# Editing a nanobody against a rhodanese-like domain

The target is a rhodanese-like domain-containing protein from an Acidimicrobiales bacterium.

Target sequence: MDTGGGGEPQLRVIDIRPRDDRERTGVIEGSEHIGQLVLEWRLDPDSGASEGTAAHLDDHLVIVCNQGYSSSLAAAQLQQLGFARATDLDGGIEGWIGHGLPVVPPPAAGGGHGAS

Starting nanobody, numbered sequentially along the chain: QVQLVESGGGLVQAGGSLRLACIASGRTSSIITTAWFRQAPGKEREFVAAIFAIGPPTYYGESVKGRFTISRDNAKNTVYLQMNRLKPEDTAVYFCAAATTIVQRPRVESEYSFWGQGTQVTVSS

The two are predicted to dock like this:
């Protein structure tokens, strides 16, 4: 019965940027990619399209865009859906880099289910 | 690699305060999550607090919430644990732990790869 996500809240860092942006700057290691247009649908456990990306309402969801604008909108939309702990990364990936924190290349494209 | 050294432990009377420091050296720019755990004699190690590299979120164990504050000074490669309104039950060895990746379950000690040797905190009644 238990889903792999467990019964305890998790920290999830979700990069909503398109691939070109992620390649240009790098990504935070351990972050997930969910495109902005499908973000709510992929996180909703009831959507049928989650493919293991579903979140618990109590998870800390940190949403990453380039500068913080799009991610603050996305975080607010997730809060309206009941993800009370959704927030954006202050200053986006550019703020992260500006604080001297590390980035890595994004995972290689074409490794997902769509490639087959 | 990353090395962690705790400091600031000691003996304090109940109701008092201490500030612990976790000073990182080595490849410190790779640290993304830092946490404090504690272990009282004869007990299992217990989660105390954790902090993500910048900004929220922070995490606290239920027994310390409202009394302890975790903070970070990146310029000094140091994470602090401010412990207020200390109780005899807070007596333990306090360990600093760090991870170089995002820790999805900050309360789980196996998520952390680097550990300090611990600092003793003793709270007398």
């Amino acid at each position: 019965m238990d889903t792999g996500g467990g019964g305890e809240p998790q920290l999830r860092v979700i990069d909503i940027r398109p691939r070109d942006d992620r390649e240009r700057t790098g990504v935070i290691e351990g972050s997930e990619h969910i495109g902005q247009l499908v973000l709510e649908w992929r996180l909703d456990p009831d959507s049928g399209a989650s493919e293991g990306t579903a979140a618990h309402l109590d998870d800390h969801l940190v949403i990453v865009c380039n500068q913080g604008y799009s991610s603050s909108l996305a975080a607010a939309q997730l809060q309206q859906l009941g993800f009370a702990r959704a927030t954006d990364l202050d200053g986006g990936i550019e703020g992260w880099i500006g604080h001297g924190l590390p980035v890595v290349p994004p995972p290689a494209a074409g490794g997902g289910h769509g490639a087959s | 690699q990353v090395q962690l050294v705790e400091s600031g432990g000691g003996l304090v009377q109940a109701g008092g305060s201490l500030r612990l420091a976790c000073i990182a050296s080595g490849r410190t720019s790779s640290i993304i999550t830092t946490a404090w755990f504690r272990q009282a004699p004869g007990k299992e190690r217990e989660f105390v607090a954790a902090i993500f590299a910048i900004g929220p979120p922070t995490y606290y164990g239920e027994s310390v919430k409202g009394r302890f504050t975790i903070s970070r000074d990146n310029a000094k490669n140091t994470v602090y644990l401010q412990m207020n309104r200390l109780k005899p039950e807070d007596t333990a060895v306090y360990f600093c732990a760090a991870a170089t990746t995002i820790v999805q379950r900050p309360r789980v000690e196996s998520e952390y790869s680097f550990w300090g040797q611990g600092t003793q905190v003793t709270v007398s009644s």

The structures here are all computed, so every effect on binding is a prediction and not a measurement.

## The nanobody's CDR2 loop

The first candidate pairs P57S in CDR2 with V103T in CDR3 and is a poorer predicted binder than the parent sequence, currently the starting design. P57 rests against target L11 and H60, while V103 only grazes L11. With both made polar, the model cannot place the nanobody reliably, and either edit could be responsible.

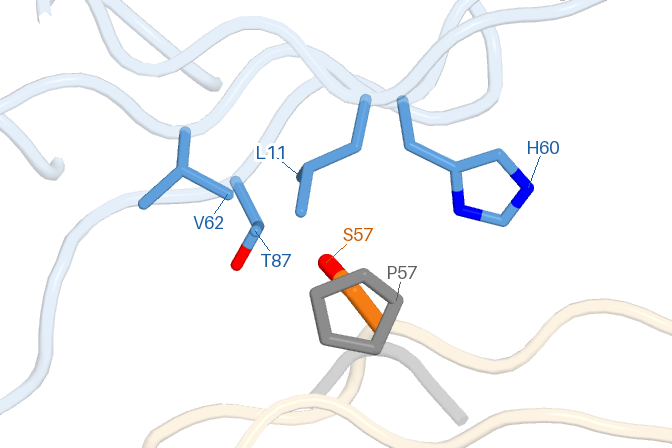
P57S near target L11, H60, V62 and T87, with the old side chain gray, the new one orange and target residues blue. Only one of the repeated predictions is pictured each time, with dashes for its possible hydrogen bonds; only those that persist from model to model count as bonds in the text.

F52Y is computed to be unfavorable. The parent's F52 lies against target L11, V13 and W96, and tyrosine yields no dependable complex. A plausible reading is that this hydrophobic patch has no partner for an added hydroxyl.

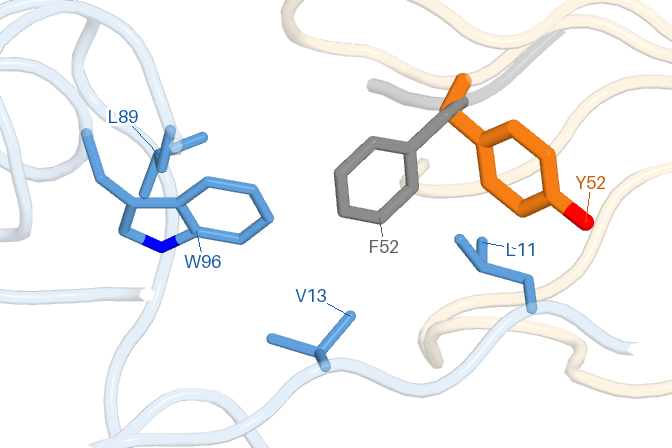
F52Y with target L11, V13, L89 and W96.

Combining I54Y with T101I in CDR3 leaves predicted binding about the same, so neither is kept. Y54 retains the isoleucine's contacts with target L89, W96, H99 and L101, reaches G95 and D90, and hydrogen-bonds to the D90 backbone. Meanwhile, I101 gives up the threonine's contact with target E29, and binder A53 leaves W96. Gains and losses may cancel.

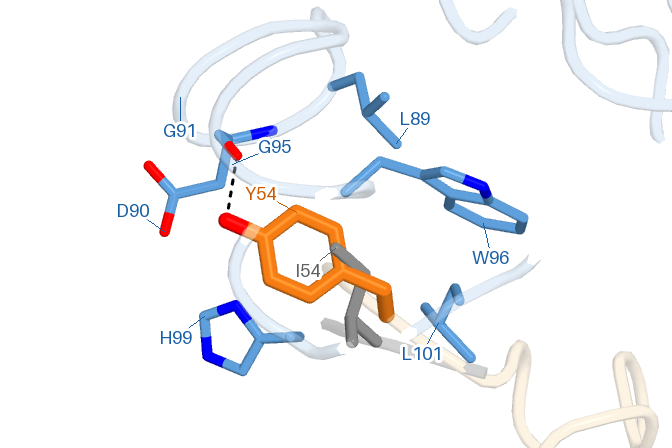
I54Y among target L89, D90, G95, W96, H99 and L101.

F52S together with I54Y gives a poorer predicted binder, with no trustworthy docked structure. Since the previous candidate accommodates Y54, suspicion falls on serine, which is too small and polar to cover the patch under F52.

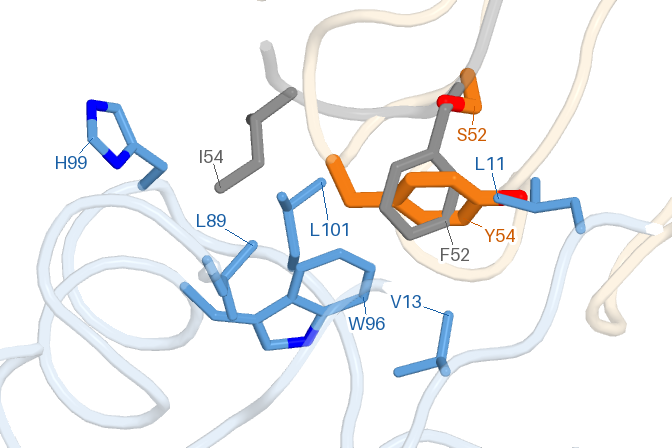
F52S and I54Y with target L11, V13, L89, W96, H99 and L101.

## Around target L11

V103L in CDR3 is computed to be unfavorable, and the binding mode becomes uncertain. The valine has only a glancing contact with target L11, so the contacts do not explain this. It may help shape the loop.

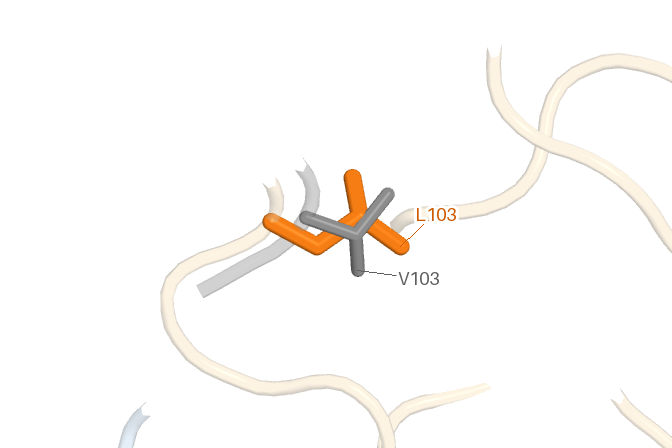
V103L, with no target residue close enough to be drawn.

Next door, Q104L also makes a poorer predicted binder. Q104 forms a backbone-to-backbone hydrogen bond with target L11, at the edge of a strand. Leucine could in principle make the same bond, yet no reliable complex emerges, which suggests the glutamine side chain matters too.

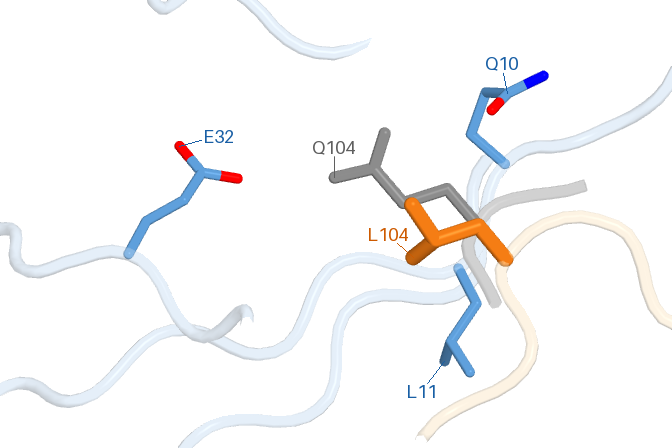
Q104L beside target Q10, L11 and E32.

Back in CDR2, P57L is computed to be roughly neutral and is not carried forward. Leucine keeps the proline's contact with target L11 but not with H60. Binder I102 gains a backbone hydrogen bond to target E29 while leaving S31, and binder F52 and I54 lose touch with W96 and H99, respectively. Proline's rigid ring seems dispensable here.

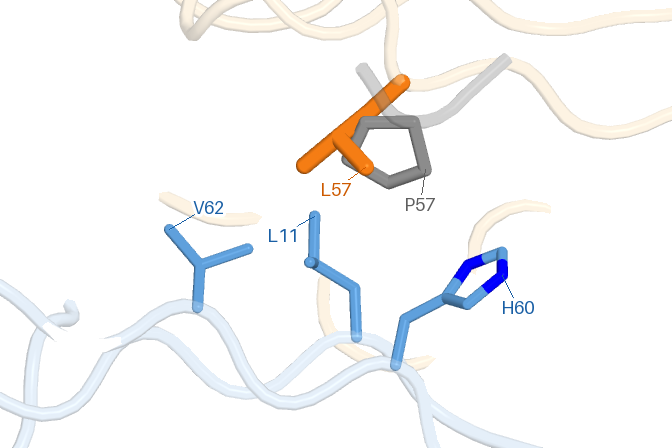
P57L near target L11, H60 and V62.

## Target E8 and the hydrophobic patch

V108R in CDR3 is computed to be strongly favorable and becomes the parent sequence. Valine hardly reaches target E8, whereas the long, positively charged arginine forms a salt bridge with it. Binder framework residue N74 also picks up a hydrogen bond to the target H99 backbone. These gains apparently outweigh the contacts that binder A53, I54 and T101 lose with target L101, L89 and E29, respectively.

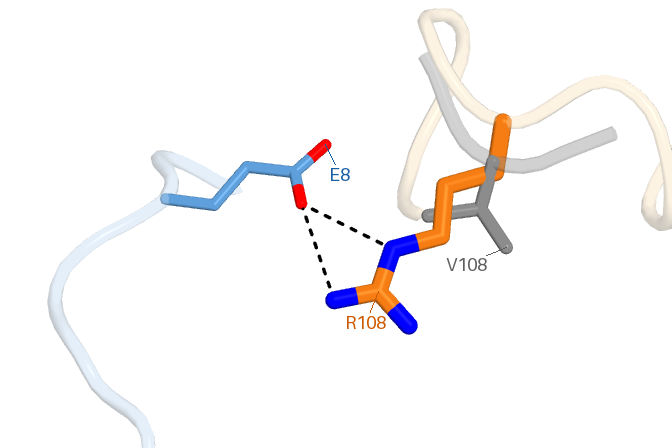
V108R and target E8.

With S29A in CDR1 plus F52V, the candidate is a far poorer predicted binder. Binder position 29 skims target G100, L101 and P102 as either residue. V52, however, only brushes L11 and abandons V13 and W96. The nanobody shifts, and its N74 hydrogen bond disappears. Loss of the aromatic ring is the likelier cause, though the edits are not separated.

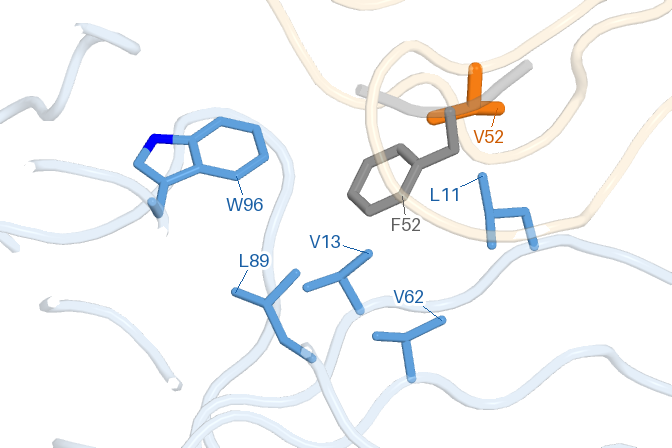
F52V with target L11, V13, V62, L89 and W96.

R108N is computed to be strongly unfavorable. The salt bridge to target E8 goes, and asparagine finds no lasting contact in its place, probably because it is short and uncharged. Elsewhere, binder F52 slips off target V13 and the N74 hydrogen bond is lost.

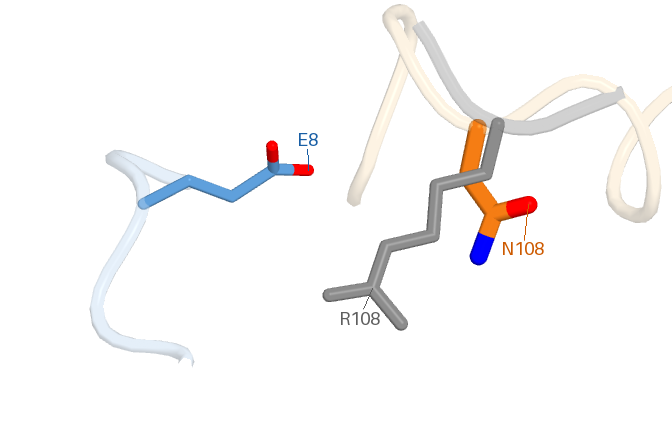
R108N and target E8.

## CDR3 position 102

I102W produces a much poorer predicted binder. The isoleucine nestles among target L11, V13, I28, G30 and S31. With tryptophan the model settles on no convincing arrangement, presumably because the large ring does not fit.

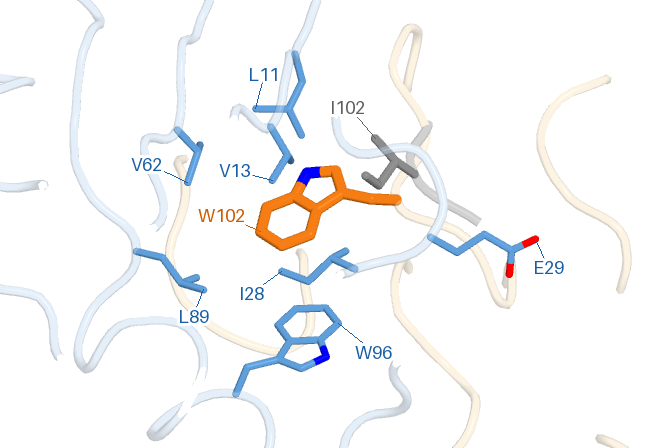
I102W with target L11, V13, I28, E29, V62, L89 and W96.

I102V is computed to be favorable and joins R108 in the parent sequence. Valine gives up target I28 and S31 but keeps L11, V13 and G30, and its backbone now hydrogen-bonds to that of E29. Binder T101 also bonds to the E29 backbone. Removing one carbon may let CDR3 sit closer to this target loop.

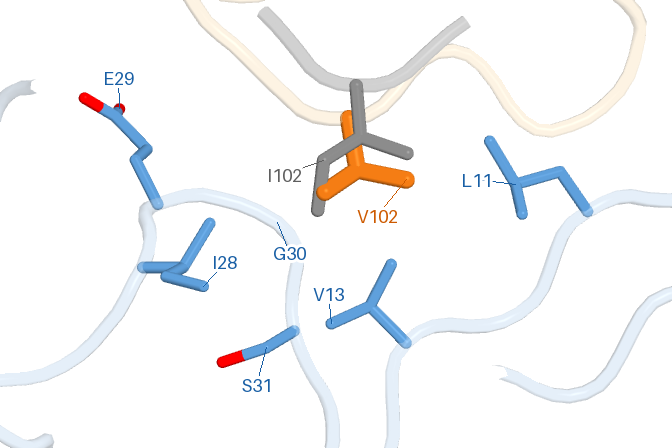
I102V among target L11, V13, I28, E29, G30 and S31.

The V102N candidate is a far poorer predicted binder, and its placement on the target is unresolved. Asparagine is close to valine in size, so the likely problem is a polar amide where valine meets target L11 and V13.

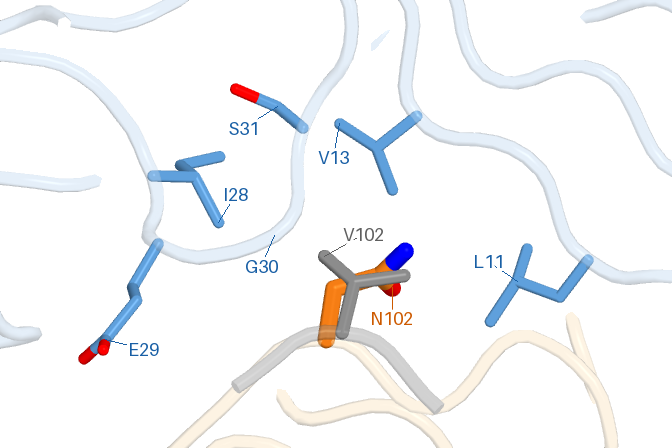
V102N among target L11, V13, I28, E29, G30 and S31.

## CDR2 and the contact with target E8

A53G with R108H is computed to be favorable, and both edits enter the parent sequence. In the model of the V102 parent, R108 no longer holds a steady contact, whereas H108 hydrogen-bonds to target E8. Glycine trades the alanine's packing on target W96 for a faint touch on W96 and L101. Binder I32 gains contact with target E29, I54 with L101, and N74 bonds to the G100 backbone. The histidine's bond, a more flexible CDR2, or both could account for the improvement.

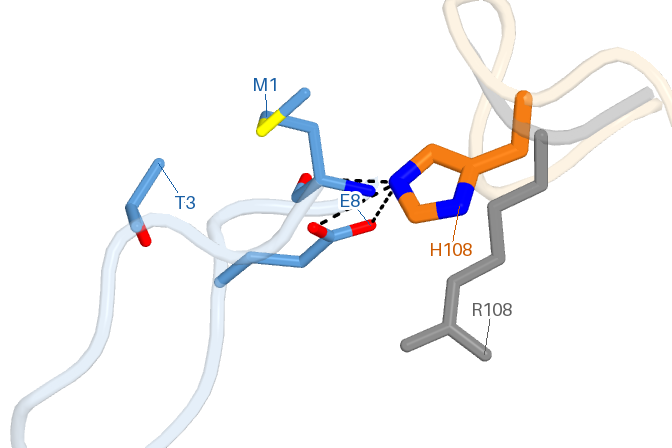
R108H with target M1, T3 and E8.

F52Y combined with G53P gives a much poorer predicted binder. P53 presses on target W96 and L101 more than glycine does, but Y52 keeps only L11, losing V13 and W96. Binder N74 also loses its bond to the H99 backbone. This agrees with the result for F52Y alone, although a stiffening proline may contribute.

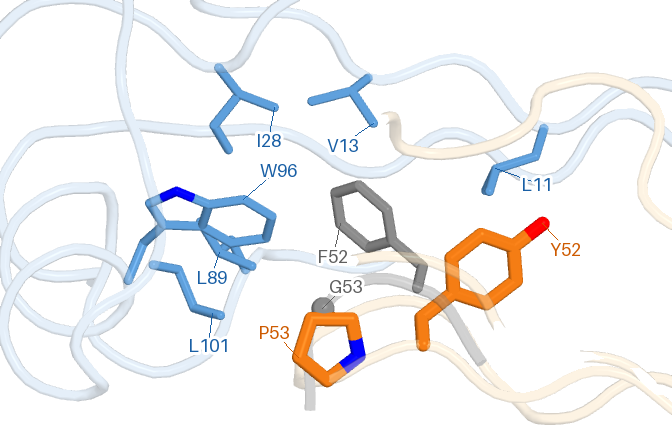
F52Y and G53P with target L11, V13, I28, L89, W96 and L101.

Y59W in CDR2 is computed to make little difference, so tyrosine stays. Y59 lies against target H60 and hydrogen-bonds to it, while tryptophan contacts L11 instead. The two arrangements appear to be about an even trade.

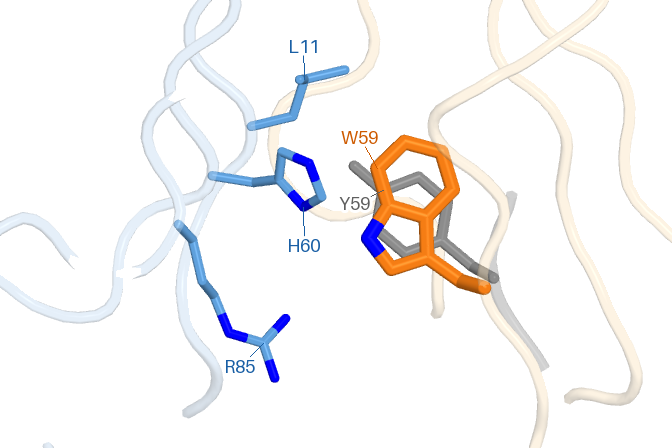
Y59W near target L11, H60 and R85.

## What this target wants from a binder

The best design carries A53G, I102V and V108H. It is a far better predicted binder than the start, with a confidently modeled interface.

Final sequence: QVQLVESGGGLVQAGGSLRLACIASGRTSSIITTAWFRQAPGKEREFVAAIFGIGPPTYYGESVKGRFTISRDNAKNTVYLQMNRLKPEDTAVYFCAAATTVVQRPRHESEYSFWGQGTQVTVSS

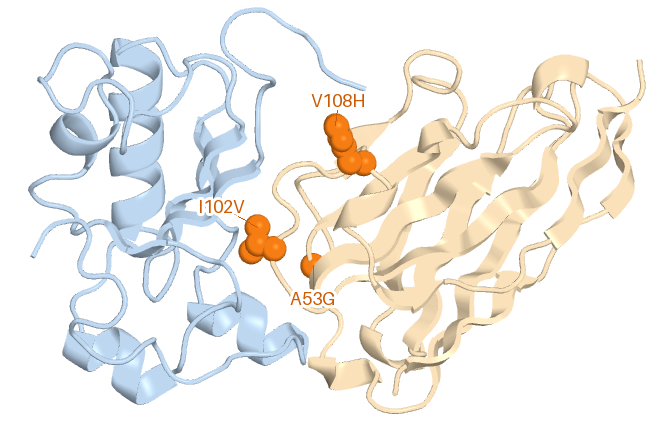
The whole final complex, with the target pale blue, the binder pale orange and side chains that differ from the start as orange spheres.

The predictions favor a snug nonpolar fit over target L11, V13 and W96. Binder position 52 does best as phenylalanine, since every candidate with tyrosine, serine or valine there fares worse. Position 102 favors a small, branched hydrophobic residue, valine over isoleucine, and disfavors bulky tryptophan and polar asparagine.

Around that core, the models favor hydrogen bonds to the target backbone: binder T101 and V102 to E29, Q104 to L11, and N74 to H99 and G100. Leucine is best avoided at binder positions 103 and 104. Position 108 favors a side chain that can reach and bond with target E8, as arginine and histidine can and valine and asparagine do not. The histidine's benefit is seen only alongside G53.

Binder I54, P57 and Y59 cover target H99, L101, H60 and V62 and appear more tolerant. Larger side chains there can change the contacts without a clear predicted gain.